Substitutions in a minibinder against the ferric uptake regulation protein

An arginine on a loop, preceded by a lysine and a histidine and flanked by helices, marked this site on the bacterial ferric uptake regulation protein.

Target sequence: MNNLLEKKAVDFCIKNKHRLTVPRLNVLKILTSSSKPMTAYQILKKLGELMDNPKPPTAYRAIEFWKKYNFVHRIESLNAYSVCSSNHLHSGGQFMICNDCGKVIETHLCSLPSAFKKILKEQMFTLSNWNLEISGVCKKCS

Starting binder, 63 residues: SSLRKQAFHVYKNDEPEDPDEEDGNEFYFLFDGDLYLAKVEKLTDSDDDDEANYKFTITKVNQ

The predicted pose of the binder on its target:
């Protein structure tokens, strides 16, 4: 599983001639090996096990690189990062987060649900970005 | 050489935004199906795009 996502990201860097820097590769490996989202602090600590004394900006720049190219996304309610399991373009992040085990289930909505589109139209509000994060209990923890 | 030229092109395509970034001078790249690690040292303070102004130390990554 992590080999497929990791390989895809590595191939992306090669095809687009992006530097696959040591921190970029290590951050990717850390996140693909994690069963749960990780905060930037947790990522930095793990990075210190793989590199000599990495500084916080080293971790942040690597995370932002993968986030920019949609290999990693931030889960705003957790202030944490997870690898993207989806190839689809979508207009926001849609996640279900288990309160008990921290499992994140990524969902794939092609567009904002129609009830919210109606509200935007009624308010004459111009949409630039949206996220959907749902907290609950996964099947395994029920 | 072709190997060094590839390393230079990868570096220039994605240059660090901050030249003081220590993490920007070491990177992996593929050449002829093999993985390499490049270390880059800028030999002058010039913003010149000339390949000769950079030293590349390139090692093949085993497995």
């Amino acid at each position: 599983m992590n080999n497929l996502l990791e390989k895809k990201a590595v191939d992306f860097c090669i095809k687009n001639k992006h530097r696959l820097t040591v921190p970029r590769l290590n951050v990717l490996k850390i996140l693909t090996s994690s069963s749960k989202p990780m905060t930037a602090y947790q990522i930095l600590k793990k990075l210190g096990e793989l590199m000599d004394n990495p500084k916080p900006p080293t971790a942040y720049r690597a995370i932002e690189f993968w986030k920019k190219y949609n290999f990693v996304h931030r889960i705003e309610s957790l202030n944490a990062y997870s690898v993207c399991s989806s190839n689809h373009l979508h207009s926001g992040g849609q996640f279900m987060i288990c309160n008990d085990c921290g499992k994140v289930i990524e969902t794939h909505l092609c567009s904002l649900p129609s009830a919210f589109k109606k509200i935007l139209k009624e308010q004459m509000f111009t949409l630039s970005n949206w996220n959907l994060e749902i907290s609950g209990v996964c099947k395994k923890c029920s | 050489s072709s190997l060094r030229k590839q390393a230079f092109h990868v570096y220039k395509n994605d240059e660090p935004e901050d030249p003081d970034e220590e993490d920007g001078n070491e990177f992996y790249f593929l050449f002829d199906g093999d993985l390499y690690l490049a270390k880059v040292e800028k030999l002058t303070d010039s913003d010149d795009d000339d390949e000769a102004n950079y030293k590349f130390t390139i090692t093949k990554v085993n497995q």

All structures and effects described here were predicted by a model, and none was tested in an experiment.

The first variant carried p.Asp18Gly in a binder loop. The starting design could not be placed reliably on the target, so the aspartate had no known partners. The variant was likely a poorer binder than the start, which remained the current lead. Its placement was also uncertain, leaving no contacts to explain the decline.

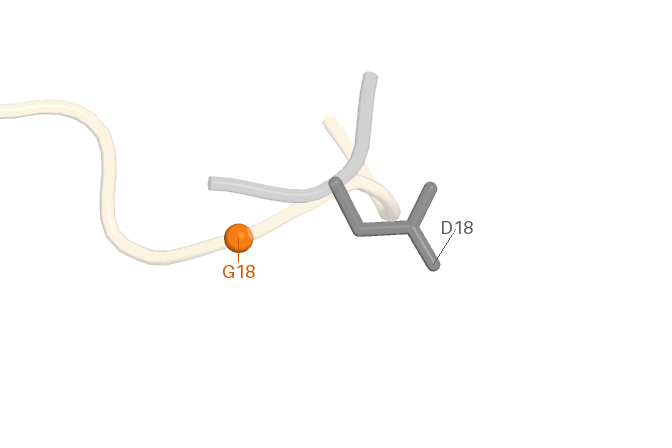
The p.Asp18Gly site, with the old side chain gray and the new one orange; target residues, blue in close-ups, are too distant to appear. The close-ups each come from a single predicted structure, whose polar contacts are dashed; the discussion ignores those that don't recur across predictions.

In the binder's first strand, p.Phe27Leu/p.Tyr28Val replaced two aromatic residues, also without known partners, with smaller aliphatic ones. The predicted verdict for binding was impairment, and the pair was dropped. No reliable pose emerged, and neither substitution could be blamed separately.

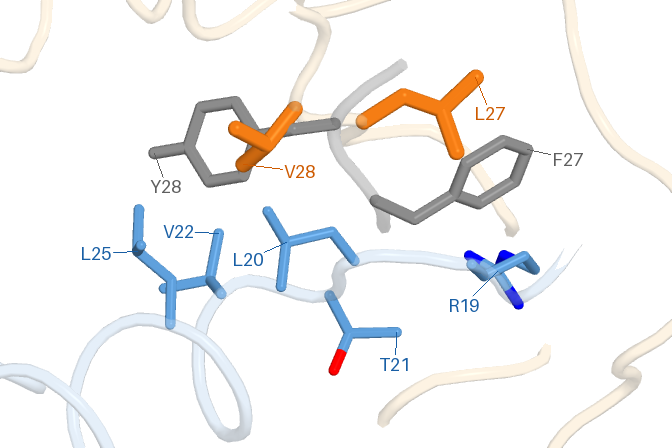
The p.Phe27Leu/p.Tyr28Val sites with target Arg19, Leu20, Thr21, Val22 and Leu25.

Next, p.Pro16Tyr replaced a loop proline whose contacts were likewise unknown. With it introduced, binding was predicted to improve, and the variant became the current lead. The binder now took a defined pose, with its Tyr16 against target Lys17 and His18. The ring may have supplied useful packing, or removing proline may have freed the loop to fit the target.

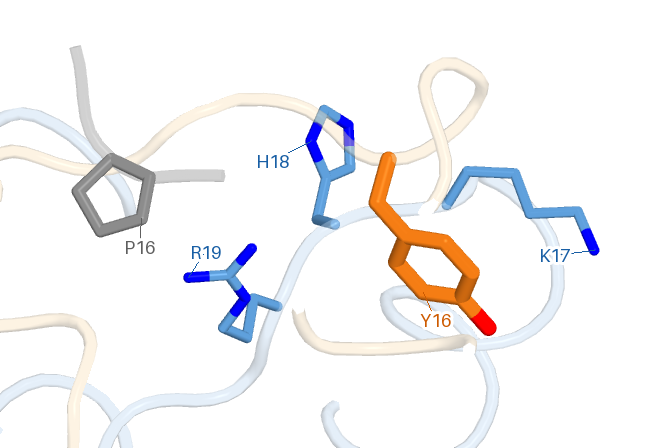
The p.Pro16Tyr site with target Lys17, His18 and Arg19, the old binder laid onto the new pose.

The pair p.Asp20Ile/p.Gly24Asp altered the binder's second helix, where Asp20 had formed a salt bridge with target Arg61 and Gly24 a backbone hydrogen bond to target Arg19. Swapped into the current lead, it did not appreciably alter predicted binding and was not kept. In a shifted pose, binder Ile20 lay against target Arg19, while binder Asp24 met target Thr21 and took over the bridge to Arg61. One carboxylate seemed to stand in for the other.

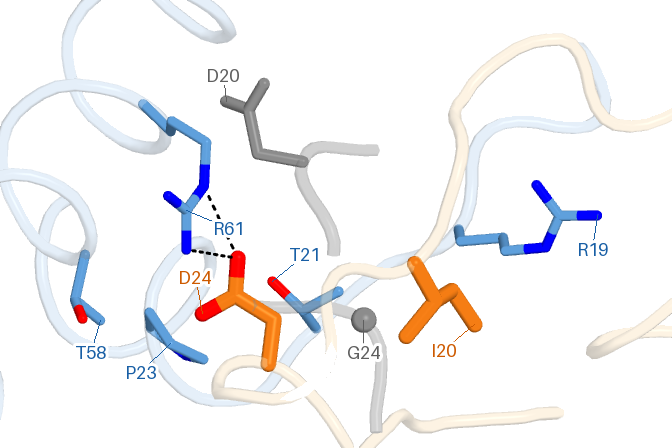
The p.Asp20Ile/p.Gly24Asp sites with target Arg19, Thr21 and Arg61, the old binder laid onto the new pose.

In p.Tyr16Ala/p.Asp32Glu, the binder gave up the ring that had rested on target Lys17 and His18, and lengthened a loop acid with no consistent partner. The model's estimate was that this weakened binding, so the lead stood. Neither new residue held a steady contact. The lost tyrosine packing was the likelier cause, although it was not isolated.

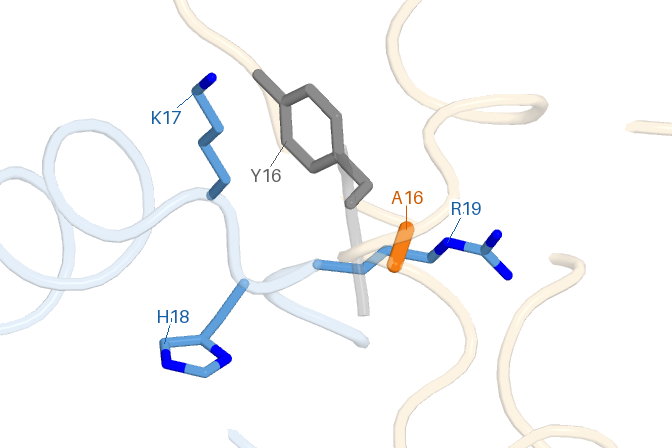
The p.Tyr16Ala site with target Lys17, His18 and Arg19.

In the binder's first helix, p.Tyr11Gln changed a residue whose backbone had hydrogen-bonded to target Arg19. The variant was predicted to be a poorer binder than the current lead and was set aside. Glutamine kept that bond, and binder Glu17 even gained packing with target His18 and a hydrogen bond to target Tyr69. The contacts did not account for the result.

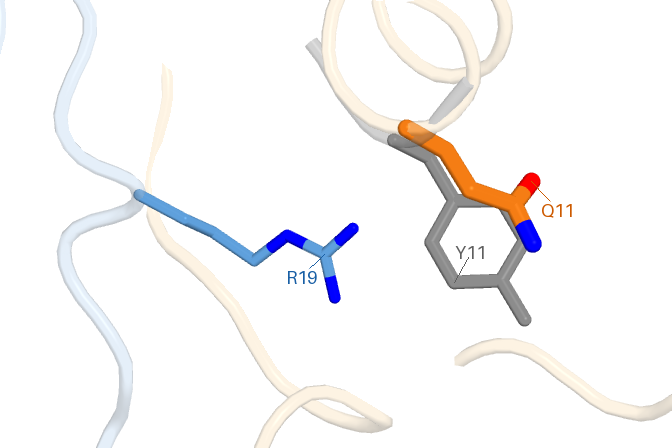
The p.Tyr11Gln site with target Arg19.

The variant p.Pro19Asn/p.Phe27Lys replaced a binder loop proline that had grazed target Arg19, Thr21 and Arg24, and a strand phenylalanine that had leaned on that same Arg19. The computed verdict was severe impairment, and the lead was unchanged. The binder no longer had a dependable pose. Lysine may have been repelled by the arginine, or the loop may have needed proline's rigidity.

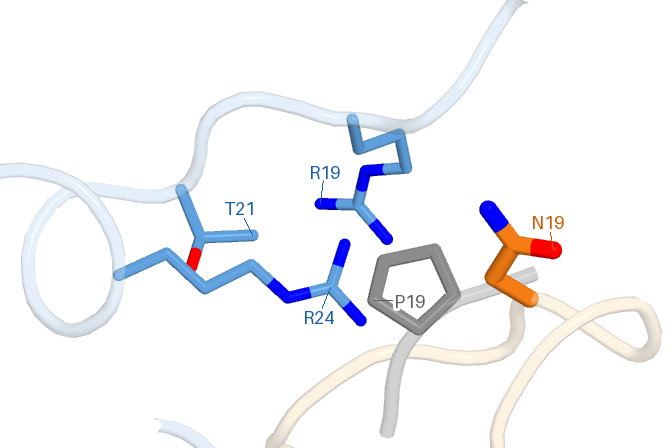
The p.Pro19Asn site with target Arg19, Thr21 and Arg24.

With p.Ser2Leu/p.Glu17Asp, the binder changed a first-helix serine that had no lasting contact and a loop glutamate that had hydrogen-bonded to target His18. Binding was predicted to improve, and both substitutions entered the current lead. Binder Asp17 paired backbones with target Lys17, packed against His18, hydrogen-bonded with Arg19 and formed a salt bridge with Arg24. Binder Phe27 and Leu30 lost their packing on target Arg19 and Val10, respectively. The shorter acid probably fitted this basic stretch more closely, though a contribution from binder Leu2 could not be excluded.

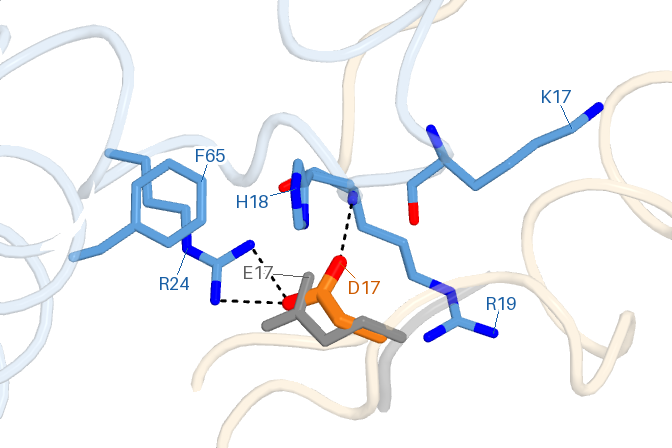
The p.Glu17Asp site with target Lys17, His18, Arg19 and Arg24.

The substitution p.Tyr28Phe removed the hydroxyl from a binder strand residue that had paired backbones with target Leu20 and nestled against Leu20, Val22 and Leu25. Swapped into the current lead, it impaired modelled binding, so tyrosine stayed. Phenylalanine kept those contacts and added target Thr21. Around target Arg19, binder Phe27 regained its packing, but binder Tyr16 lost packing and Asp17 a backbone hydrogen bond. The hydroxyl may have influenced how the binder sat, although no direct partner for it was evident.

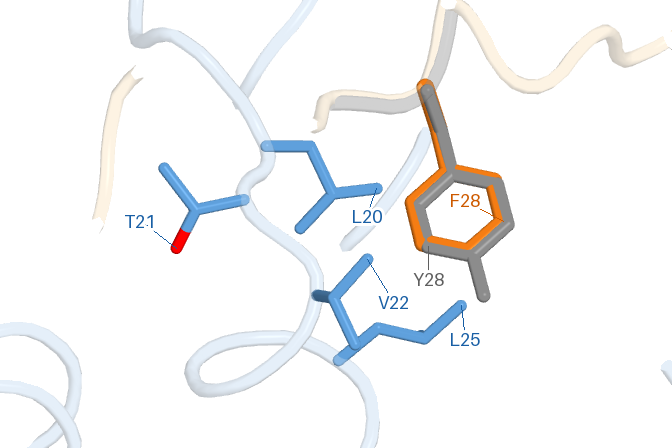
The p.Tyr28Phe site with target Leu20, Thr21, Val22 and Leu25.

In p.Lys12Glu/p.Tyr28Leu, the same tyrosine on the hydrophobic patch was replaced, along with a first-helix lysine that had only brushed target Arg19. The prediction was that this greatly weakened binding, and it was discarded. No credible pose remained. Leucine may have covered the patch less well than a broad ring, but the charge reversal could also have been responsible.

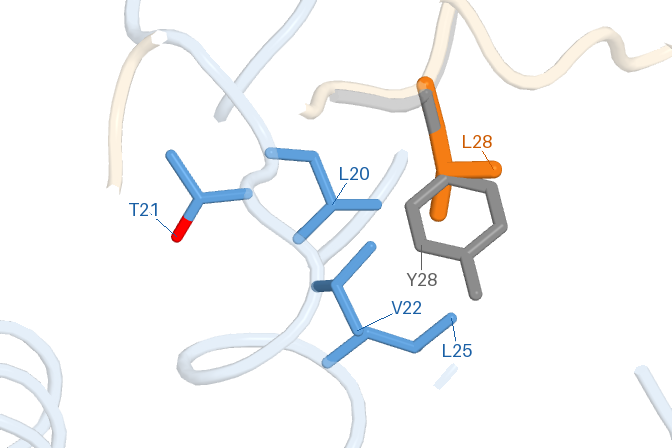
The p.Tyr28Leu site with target Leu20, Thr21, Val22 and Leu25.

The pair p.Asp14Tyr/p.Asp18Gly removed two binder loop acids: Asp14 had no regular partner, while Asp18 had formed a salt bridge with target Arg19. The variant was predicted to be a better binder and became the current lead. The pose shifted, and binder Tyr14 lay across target Lys17, His18 and Arg19, with a backbone hydrogen bond to the arginine. Binder Glu15 took over backbone pairing with target Lys17 from binder Asp17 and engaged target His18, while binder Gly18 only skimmed target Arg61. The new ring plausibly drove the gain, since the glycine alone had fared worse in the starting design, but here glycine may have helped the loop rearrange.

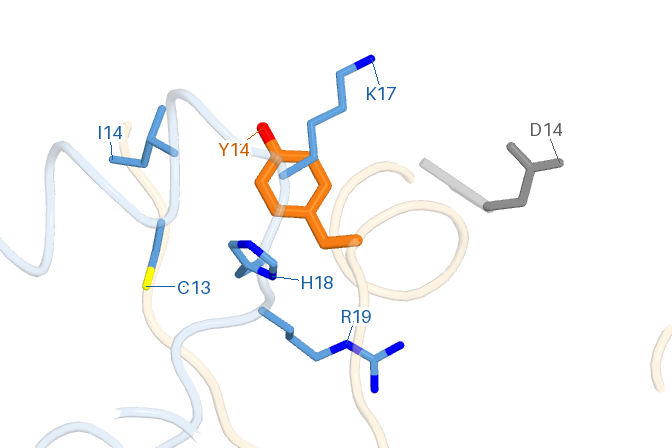
The p.Asp14Tyr site with target Cys13, Ile14, Lys17, His18 and Arg19, the old binder laid onto the new pose.

Next came p.Glu15Pro/p.Asp20Asn. Binder Glu15 had paired backbones with target Lys17 and Arg19, hydrogen-bonded to His18 and formed a salt bridge with Arg24; binder Asp20 had by now formed one with target Arg19. The predicted verdict was essentially no change, and the lead was retained. Proline made only glancing contacts, asparagine hydrogen-bonded to target Arg19, and binder Glu22 gained a salt bridge with target Arg61. That bridge may have compensated in part, but the contacts did not fully explain the tolerance.

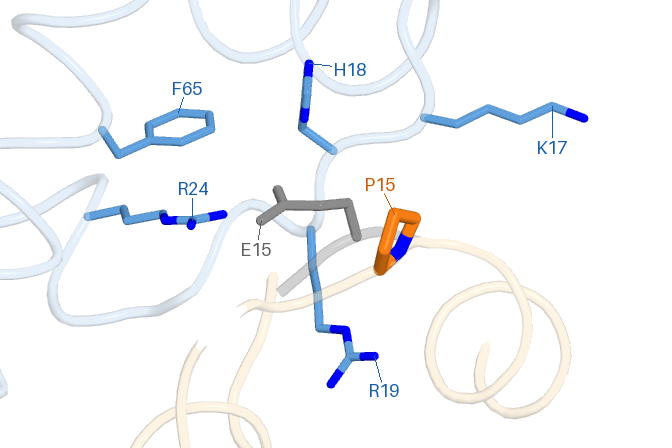
The p.Glu15Pro site with target Lys17, His18, Arg19 and Arg24.

The variant p.Tyr14Gln/p.Asp20Trp replaced the binder's ring across target Lys17, His18 and Arg19, and its acid paired with that arginine. With both introduced, binding was predicted to weaken sharply, and neither was kept. Glutamine preserved the tyrosine's contacts, but tryptophan scarcely reached target Arg19, and binder Glu15 lost its hold on target His18 and its salt bridge with Arg24. Lost charge pairing was a plausible cause, despite a new bridge from binder Glu22 to target Arg61. Since asparagine had been tolerated at binder position 20, tryptophan's bulk or the missing tyrosine ring probably mattered more than that position's charge.

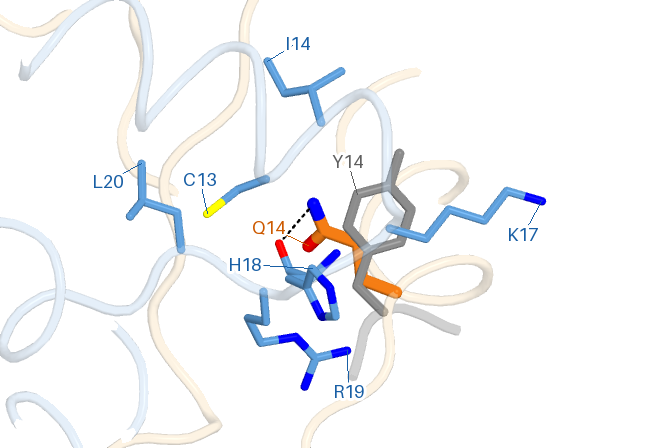
The p.Tyr14Gln site with target Lys17, His18, Arg19 and Leu20.

In p.Tyr11Trp/p.Tyr14Asp, both binder tyrosines had made backbone hydrogen bonds to target Arg19, and Tyr14 had also covered the target loop. Swapped into the current lead, the pair severely impaired computed binding and was rejected. Tryptophan kept its backbone bond, but aspartate made no stable contact, the pose moved, and binder Glu15 lost its bonds to target His18 and Arg19. The ring at binder position 14 appeared to steady its neighbour, though the tryptophan may have added to the damage.

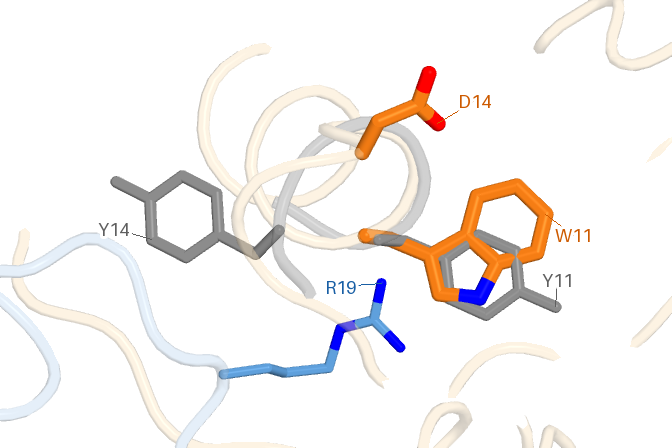
The p.Tyr11Trp/p.Tyr14Asp sites with target Arg19, the old binder laid onto the new pose.

On its own, p.Tyr14Phe took the hydroxyl off the binder ring lying over target Lys17, His18 and Arg19. The model suggested that this left binding about the same, and the lead kept tyrosine. Phenylalanine reproduced the packing and the backbone hydrogen bond, implying that the hydroxyl added little here.

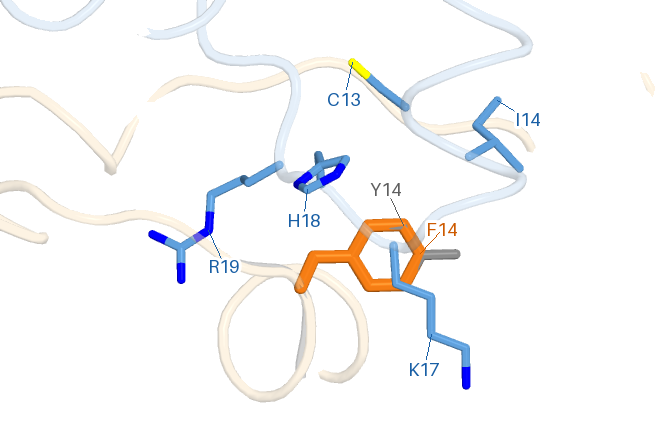
The p.Tyr14Phe site with target Cys13, Ile14, Lys17, His18 and Arg19.

The substitution p.Tyr16Ser shrank a binder loop residue that now rested on target Arg19, Thr21 and Arg24. Predicted binding was on par with the current lead, which stayed. Serine touched only target Arg19, while binder Asp17 gained packing and Glu22 a salt bridge with target Arg61. This ring seemed to have become dispensable once binder Tyr14 occupied its former place on target Lys17 and His18.

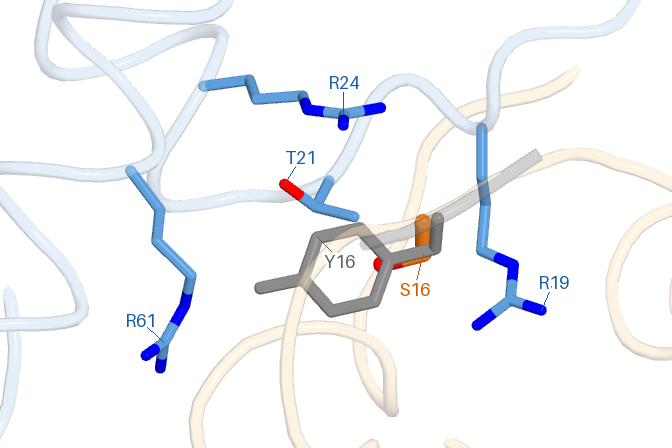
The p.Tyr16Ser site with target Arg19, Thr21, Arg24 and Arg61.

The pair p.Glu15Pro/p.Tyr16Ala removed both that ring and the binder glutamate bonded to target Lys17, His18, Arg19 and Arg24. The modelled verdict for binding was no real change, and the pair was not adopted. Proline retained a backbone bond with target Arg19, and both the alanine and binder Tyr11 packed against that arginine. Binder Asp17 and Glu22 reached target Arg61 and Lys55, respectively. The loop's backbone path probably mattered more than these two side chains.

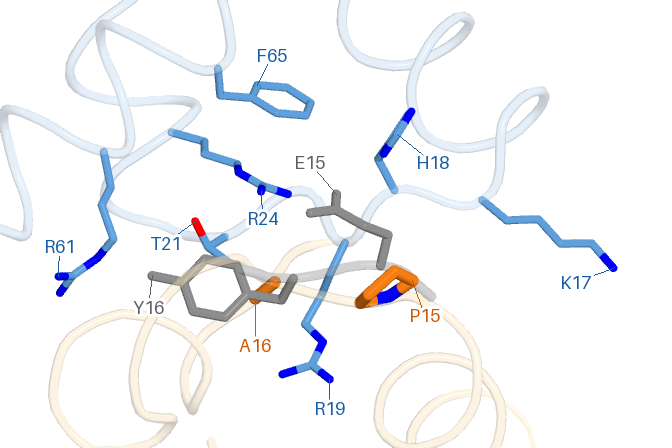
The p.Glu15Pro/p.Tyr16Ala sites with target Lys17, His18, Arg19, Thr21, Arg24 and Arg61.

The best design overall carried p.Ser2Leu/p.Asp14Tyr/p.Pro16Tyr/p.Glu17Asp/p.Asp18Gly. It was predicted to bind far better than the start, with a confidently modelled interface.

Final sequence: SLLRKQAFHVYKNYEYDGPDEEDGNEFYFLFDGDLYLAKVEKLTDSDDDDEANYKFTITKVNQ

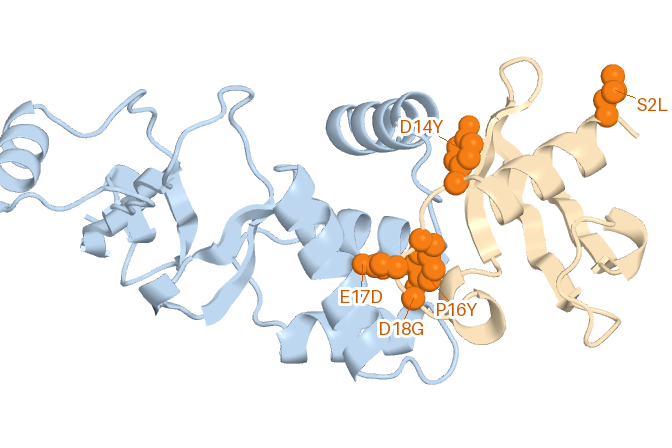
The whole final complex, target pale blue and binder pale orange, with side chains that differ from the start as orange spheres.

The predictions favored a binder that surrounded target Arg19, with backbone hydrogen bonds from binder positions 11, 14, 15 and 24, packing from Phe27 and a salt bridge from Asp20. They favored an aromatic ring at binder position 14, tyrosine or phenylalanine, over target Lys17, His18 and Arg19. Along the binder strand, Glu26 and Tyr28 paired backbones with target Val22 and Leu20, binder Tyr28 covered the hydrophobic patch, and binder Leu30 met target Ile14. Acids suited the basic surroundings, with binder Glu15 and Asp17 at target Arg24 and binder Asp23 at target Thr58 and Arg61.

With its position 14 ring in place, the binder tolerated proline at 15, small residues at 16 and asparagine at 20. The predictions disfavored glutamine at binder position 11 and even phenylalanine at 28, so tyrosine was preferred at both. On the less direct evidence of paired substitutions, they also argued against aliphatic residues at binder position 28, lysine at 27, tryptophan at 20, and glutamine or aspartate at 14.